The target is a nucleoside deaminase from Allokutzneria.

Target sequence: MENRDAVRMLDVALAEARAGRAEGGIPIGAALFGADGELLGQGRNRRVQDDDASMHAETSAFRAAGRQRTYRGTTMVTTLSPCWYCSGLVRQFGITGLVVGESRTFAGQHEWLAEAGIEVVLLDDARCRELMSEFISTQPLLWNEDIGVD

Starting binder: SEKERIQRELIELLRELIDLARNAKTEEEKRRLLKLRLRYIKLADEFNRRWGYPASSEELRRLAREFDRAFQEFLRRNKDNPEVYKQYAEIILE

Computed backbone of the complex, before any changes:
Amino acid sequence: MENRDAVRMLDVALAEARAGRAEGGIPIGAALFGADGELLGQGRNRRVQDDDASMHAETSAFRAAGRQRTYRGTTMVTTLSPCWYCSGLVRQFGITGLVVGESRTFAGQHEWLAEAGIEVVLLDDARCRELMSEFISTQPLLWNEDIGVD
Amino acid sequence: SEKERIQRELIELLRELIDLARNAKTEEEKRRLLKLRLRYIKLADEFNRRWGYPASSEELRRLAREFDRAFQEFLRRNKDNPEVYKQYAEIILE
């Protein structure tokens, strides 16, 4: 996967993350792209908006894509490295590509997914980092709640 | 080889990070943990760019998981310490 294609995918997830922040939510966004590069679904963390801890950006995007007959050839893009829960979703359904905006805030399971044969691109995108930095500096307790630190 | 040298450096960084995450008491020690974590992240990124994700050793992966757990516990112990979170947020930007 070329870097500029990965950045274009990330732009969709980043827009979701920004919209989530504007709603008072946790600014993590995601999208699922088909084998031909078409956008299948997009979403954002909805812990706050929907009062539902299970609605991560990745699960929201996956749900929004609707039922697919195969996920082979698809790419999940997310603004932040995926946790065990969302990484399990990627692996379980055979999603073959993963684009990660950044992993400084949270070192998820993108390396485990790469070991499983998934094509992983870590962009370390400054825009994604800036958004999470602002969020954590102003709402650290909400961040701790989302990562189970309480 | 250069790969082996960087792997040893990553292992040593992780061992120090685990110890700091478990034992940091003073604000100076906490600041040192967060700065060293950034150094580790940058070096790990360089390693993965050069040799790919599957190239990491089993010991390196085990230590990385151990550090991840220790760091989350460190954040829990410091949930009422806004300076720790300010520095954590700053490191994300660097």

All structures and binding outcomes here are computed, and none has been measured.

## Step 1: Positions 88 and 94

The binder's Tyr88 lies against target Ile136 and hydrogen-bonds to the backbone of target Thr105, while its Glu94 backbone bonds to target Arg104. Is the binder weaker or stronger with Tyr88→Phe and Glu94→Gln?

Stronger, by prediction, so it becomes the incumbent, the design the next substitutions build on. Phe88 rests on target Thr105 and Ile136, and Gln94 only grazes Arg104. The ring appears to serve without its hydroxyl, though either substitution could explain the gain.

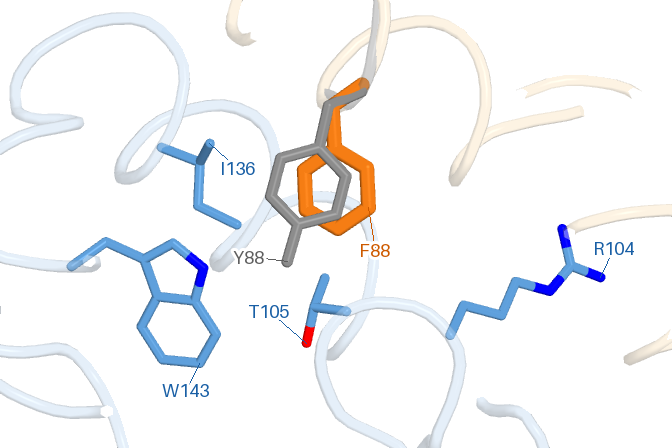
Tyr88→Phe near target Arg104, Thr105, Ile136 and Trp143, with the old side chain gray, the new orange and target residues blue. Here and below, any dashes link polar atoms that lie close in one sampled model; some don't hold up in repeat predictions, and the text doesn't count them.

## Step 2: Positions 44 and 93

Binder Ala44 has no lasting contact, and Leu93 leans on target Arg129, Glu130 and Ser133. Is a variant with Ala44→Lys and Leu93→Asn likely to gain or lose affinity?

It is predicted to gain, and takes over as incumbent. Lys44 forms a salt bridge with target Glu111, and Asn93 hydrogen-bonds to target Ser133. Both plausibly suit their polar surroundings better.

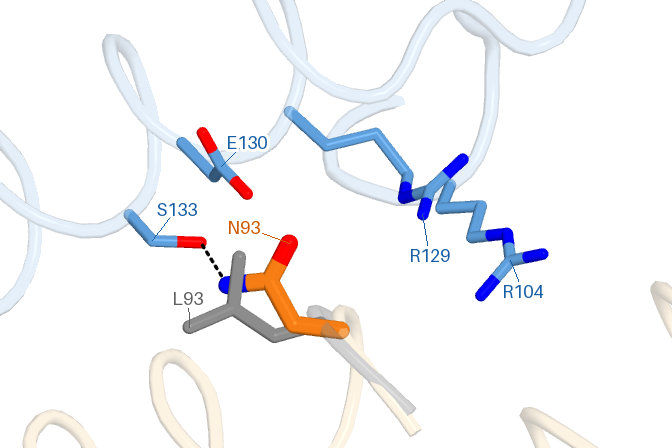
Leu93→Asn beside target Arg129, Glu130 and Ser133.

## Step 3: Positions 45 and 53

Binder Asp45 sits near the like charge of target Glu111, while Tyr53, in a loop, covers target Glu111 and Ala114. What do Asp45→Ser and Tyr53→His do to the strength of the complex?

They weaken it in the model, and the incumbent stays. Ser45 has no steady partner, His53 keeps the tyrosine's neighbors, and binder Lys44 loses its packing against Glu111. Any relief from repulsion is perhaps outweighed by poorer packing.

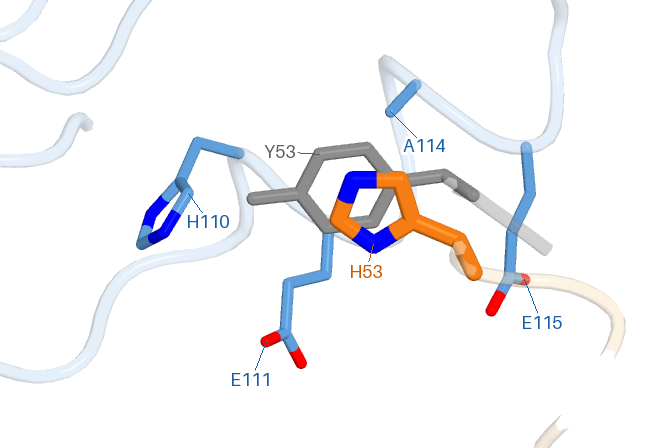
Tyr53→His among target His110, Glu111, Ala114 and Glu115.

## Step 4: Positions 28 and 72

Binder Glu28 makes no stable contact, while Gln72 meets target Val149 and bonds to the backbone of target Ile147. Does the variant with Glu28→Ala and Gln72→His lose affinity?

No, predicted affinity is roughly preserved, and the incumbent is retained. His72 keeps both contacts and adds a bond to the backbone of target Gly148. Binder Arg76 leaves Val149, which may cancel the benefit.

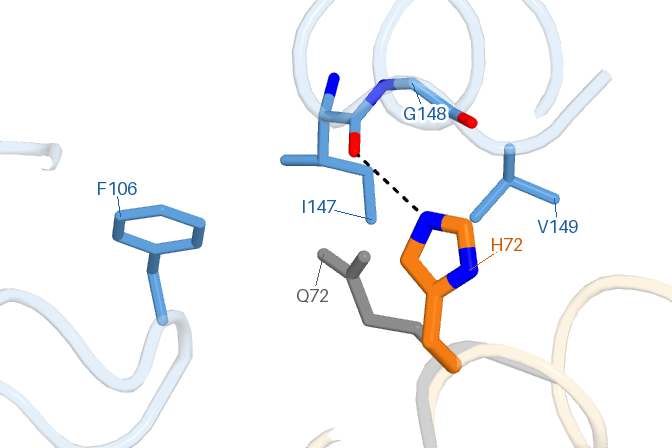
Gln72→His beside target Ile147, Gly148 and Val149.

## Step 5: Positions 53, 61, 92 and 93

Binder Tyr53 covers target Glu111 and Ala114, and Arg61 skims target Glu115. Binder Ile92 nestles against target Arg104, Thr105 and Arg129, and Asn93 bonds to target Ser133. Does binding get worse or better with Tyr53→Arg, Arg61→Val, Ile92→Asp and Asn93→Trp?

Far worse, the prediction says, and the variant is dropped. It cannot be placed reliably on the target, so its contacts are unknown. Putting a charge at the closely packed position 92 is one possible cause.

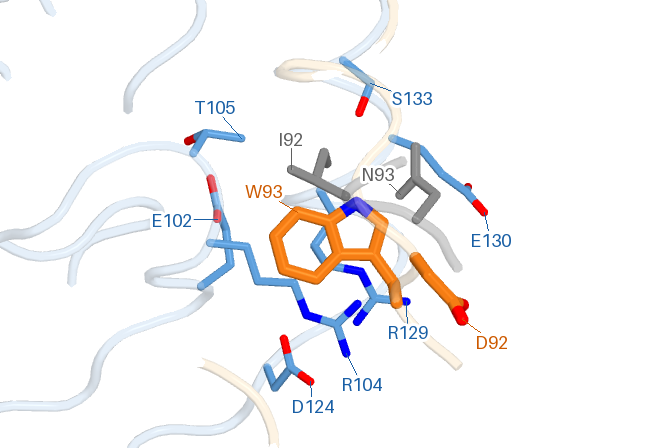
Ile92→Asp and Asn93→Trp, overlaid on the earlier design's pose, near target Arg104, Thr105, Arg129 and Ser133.

## Step 6: Positions 79 and 85

Binder Lys79 brushes target Leu141 and Asn144. Binder Tyr85 lies across target Ile136, Pro140 and Asn144, hydrogen-bonding to the last. Is the binder weaker or stronger with Lys79→Glu and Tyr85→Arg?

Much weaker, as computed, so the incumbent holds. Glu79 touches Leu141 and bonds to Asn144, while Arg85 bonds to target Ser137 and keeps Pro140 but leaves Ile136 and Asn144. The new bonds probably cannot replace the aromatic packing.

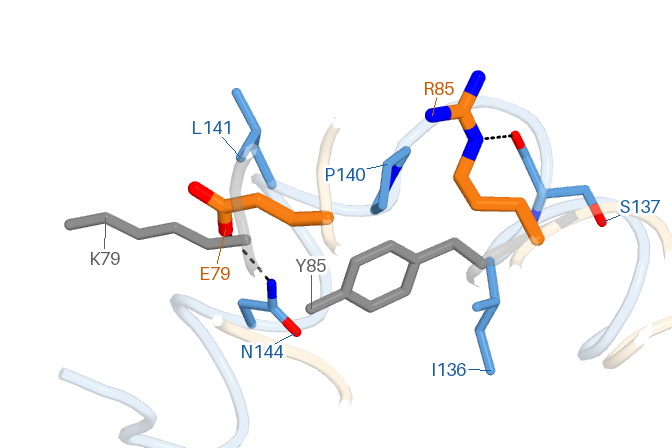
Tyr85→Arg and Lys79→Glu with target Ile136, Ser137, Pro140, Leu141 and Asn144.

## Step 7: Positions 72 and 88

Binder Gln72 engages target Ile147 and Val149, and Phe88 rests on target Thr105 and Ile136. Are Gln72→Val and Phe88→Val likely to raise or lower affinity?

A large loss is predicted, and neither is kept. Val72 loses the bond to Ile147 and hardly reaches Val149, while Val88 trades the ring's partners for target Trp143. Valine may be too short at both sites.

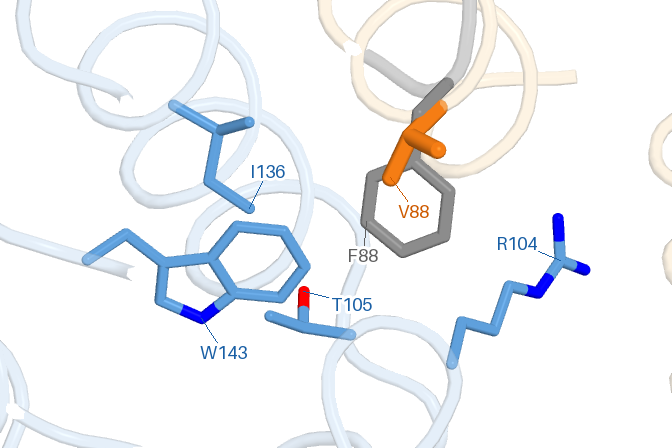
Phe88→Val near target Thr105, Ile136 and Trp143.

## Step 8: Positions 89 and 92

In the binder's last helix, Ala89 sits against target Ser133 and Ser137, and Ile92 against target Arg104, Thr105 and Arg129. What do Ala89→Glu and Ile92→Tyr do to the complex?

They greatly weaken the modelled complex and are discarded. Glu89 bonds to Ser137 but loses the backbone bond to Ser133, and Tyr92 retains only packing with Arg104. The larger side chains may keep this helix from seating closely.

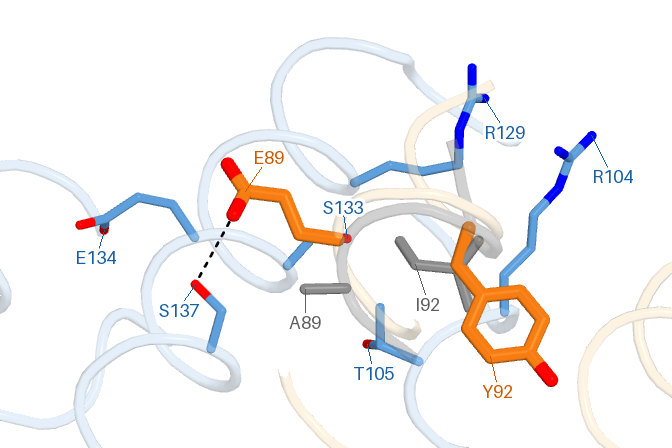
Ile92→Tyr and Ala89→Glu facing target Arg104, Thr105, Arg129, Ser133 and Ser137.

## Step 9: Positions 54, 58, 61 and 80

Binder Pro54 touches target Glu115, which binder Arg61 only skims. The binder's Glu58 and Asp80 have no steady partners. Does the variant with Pro54→Lys, Glu58→Pro, Arg61→Lys and Asp80→Tyr lose affinity?

No, it gains predicted affinity and becomes the incumbent. Lys54 lies against Glu115, Lys61 forms a salt bridge with it, and Tyr80 reaches target Leu141, while Pro58 stays out of contact. Charge pairing and added nonpolar contact may both help, but their shares cannot be separated.

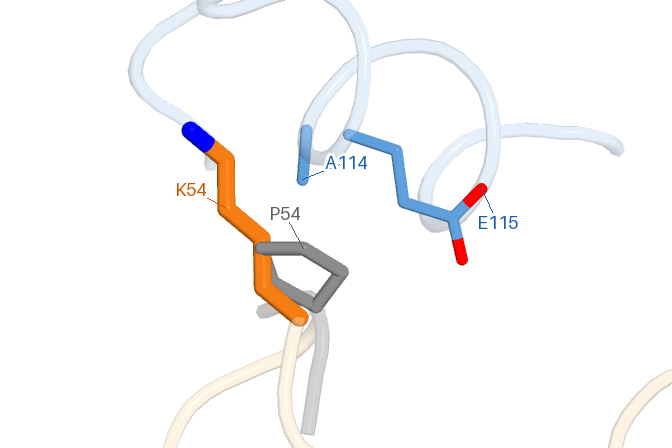
Pro54→Lys beside target Ala114 and Glu115.

## Step 10: Positions 54, 61, 76 and 89

Binder Lys54 and Lys61 engage target Glu115, Arg76 meets target Val149, and Ala89 meets target Ser133. Does binding get worse or better with Lys54→Met, Lys61→Gln, Arg76→Phe and Ala89→Ser?

Much worse, by prediction, leaving the incumbent in place. Met54 still touches Glu115, Phe76 adds target Asp150, and Ser89 bonds to Ser133, but Gln61 cannot form the salt bridge. Removing positive charge around Glu115 may cost more than these additions return.

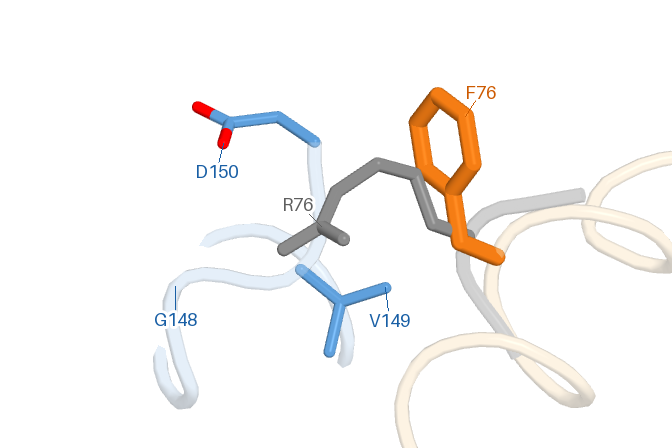
Arg76→Phe near target Gly148, Val149 and Asp150.

## Step 11: Positions 53 and 54

Binder Tyr53 now spans target His110, Glu111, Ala114 and Val120, with Lys54 against target Glu115. Is the binder weaker or stronger with Tyr53→Pro and Lys54→Tyr?

Weaker in the model, so the pair is set aside. Tyr54 maintains contact with Glu115, but Pro53 reaches only Ala114. A ring one position along apparently cannot restore the lost coverage.

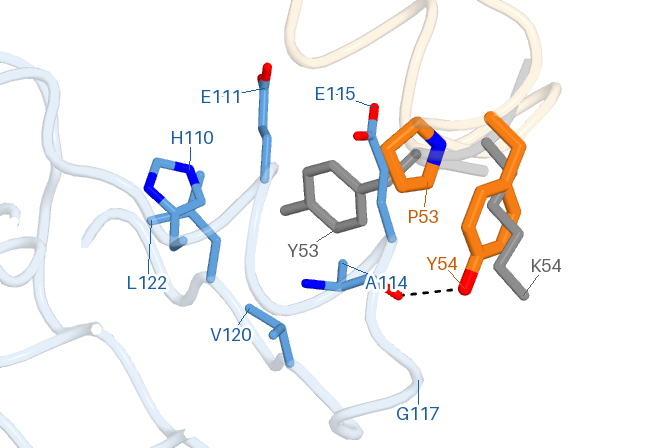
Tyr53→Pro and Lys54→Tyr with target His110, Glu111, Ala114, Glu115 and Val120.

## Step 12: Positions 41, 54, 75 and 88

On the binder, Ile41 meets target Arg104, Lys54 meets target Glu115, Leu75 grazes target Asn144, Ile147 and Val149, and Phe88 rests on target Thr105 and Ile136. Is affinity likely to rise or fall with Ile41→Tyr, Lys54→Phe, Leu75→Phe and Phe88→Asn?

It is predicted to fall steeply, and the incumbent remains. Tyr41 adds target Ala107, Phe54 stays on Glu115, and Phe75 merely brushes Val149. Asn88 has no lasting contact, so the vacated patch is a plausible cause.

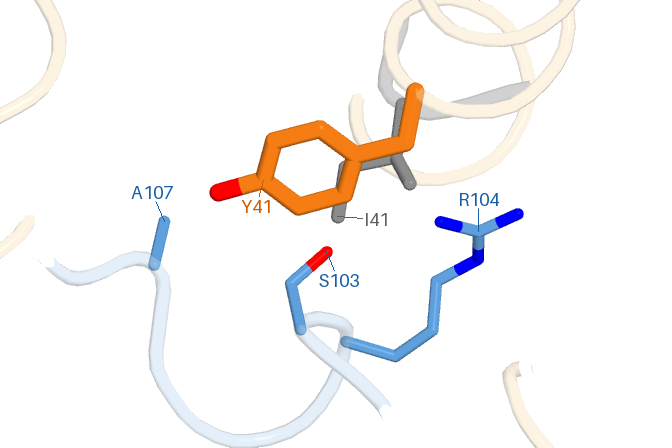
Ile41→Tyr beside target Ser103, Arg104 and Ala107.

## Step 13: Positions 38, 41, 42 and 88

Binder Leu38 and Ile41 press against target Arg104, with the like charge of binder Lys42 nearby, and Phe88 covers target Thr105 and Ile136. What do Leu38→Arg, Ile41→Asn, Lys42→His and Phe88→Trp do to the complex?

They sharply reduce its computed strength, and none is adopted. Arg38 loses contact, although Asn41 still touches Arg104, His42 bonds to it, and Trp88 keeps the ring's partners. Lost nonpolar support around Arg104, or tryptophan's bulk, could be responsible.

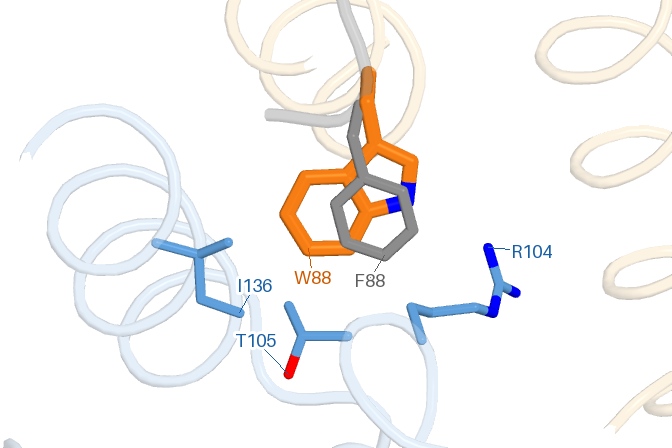
Phe88→Trp near target Arg104, Thr105 and Ile136.

## Step 14: Positions 37 and 72

Binder Arg37 hydrogen-bonds to the backbone of target Arg104, and Gln72 lies against target Val149. Does the variant with Arg37→Tyr and Gln72→Asp lose affinity?

Yes, predicted affinity drops heavily, and the incumbent stands. No dependable binding arrangement emerges, so contacts cannot explain the result. Losing arginine's backbone bond is one possibility.

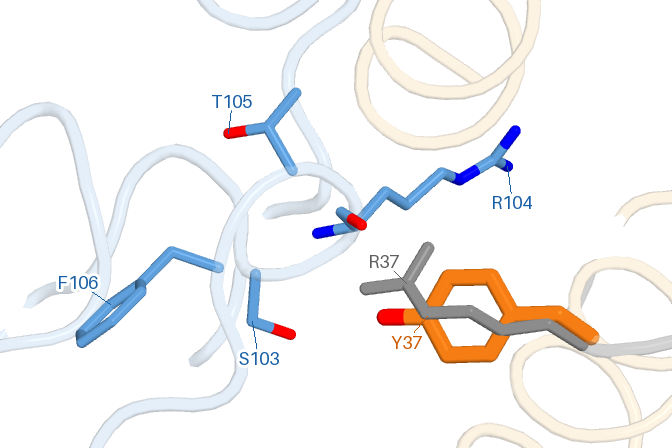
Arg37→Tyr, overlaid on the earlier design's pose, near target Ser103, Arg104, Thr105 and Phe106.

## Step 15: Positions 54 and 79

Binder Lys54 touches target Glu115, while Lys79 now meets target Leu141 and bonds to the backbone of target Asp150. Does binding get worse or better with Lys54→Glu and Lys79→Glu?

Worse, the model suggests, so both lysines stay. Glu54 scarcely reaches Glu115, and Glu79 keeps Leu141 but loses the Asp150 bond. Both reversals put negative charge near acidic target residues, which probably repel it.

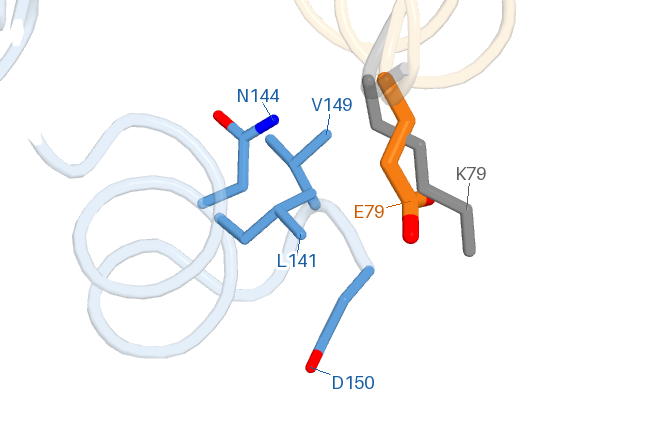
Lys79→Glu among target Leu141, Asn144, Val149 and Asp150.

## Step 16: Positions 37 and 88

Binder Arg37 holds the backbone of target Arg104, and Phe88 sits on target Thr105 and Ile136. Is the binder weaker or stronger with Arg37→Lys and Phe88→His?

Far weaker, by prediction, and the incumbent is unchanged. Lys37 only grazes Arg104, and His88 finds no steady partner. Keeping a charge and a ring seems insufficient: lysine lacks arginine's forked hydrogen-bonding group, and histidine is more polar than phenylalanine.

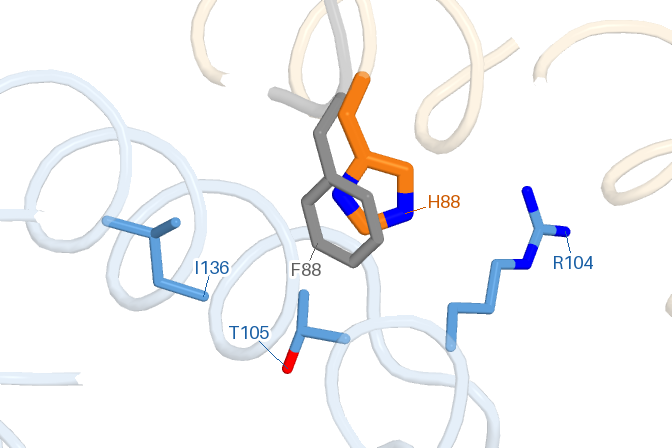
Phe88→His near target Arg104, Thr105 and Ile136.

## What the predictions favor

The best design is the incumbent from step 9, predicted to bind far better than the start. It carries Ala44→Lys, Pro54→Lys, Glu58→Pro, Arg61→Lys, Asp80→Tyr, Tyr88→Phe, Leu93→Asn and Glu94→Gln.

Final binder: SEKERIQRELIELLRELIDLARNAKTEEEKRRLLKLRLRYIKLKDEFNRRWGYKASSPELKRLAREFDRAFQEFLRRNKYNPEVYKQFAEIINQ

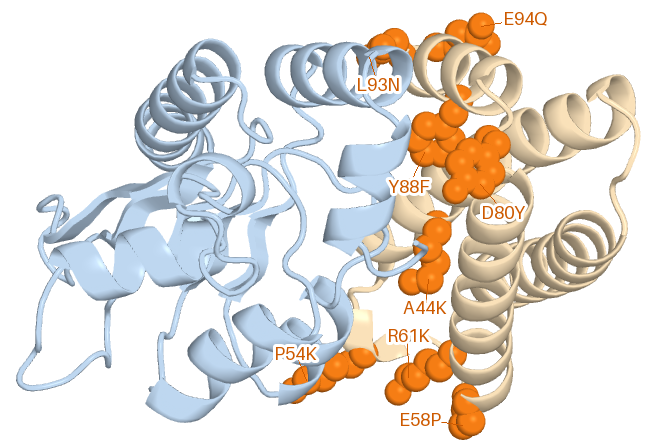
The final complex, with the target pale blue, the binder pale orange and side chains changed from the start as orange spheres.

Since substitutions always came in groups, preferences at single positions are inferences. On the binder's last helix, the predictions favor Tyr85, Phe88 and Ile92 to cover the target surface around Thr105, Ile136 and Pro140, with a small Ala89 and a polar Asn93 facing target Ser133. Around target Arg104, they favor a backbone hydrogen bond from binder Arg37 and nonpolar support from Leu38 and Ile41.

The target's acidic Glu111 and Glu115 appear best matched by binder lysines at 44, 54 and 61, alongside the broad ring of Tyr53. Toward the target's tail, the favored design sets Gln72 and Arg76 against target Val149, and Lys79 and Tyr80 against target Leu141.

In the binder, the predictions argue against small or polar replacements for Phe88, shrinking Tyr53, enlarging Ala89 and Ile92, and placing acids at 54 and 79. Extra hydrogen bonds seldom seem to make up for lost packing or a lost salt bridge.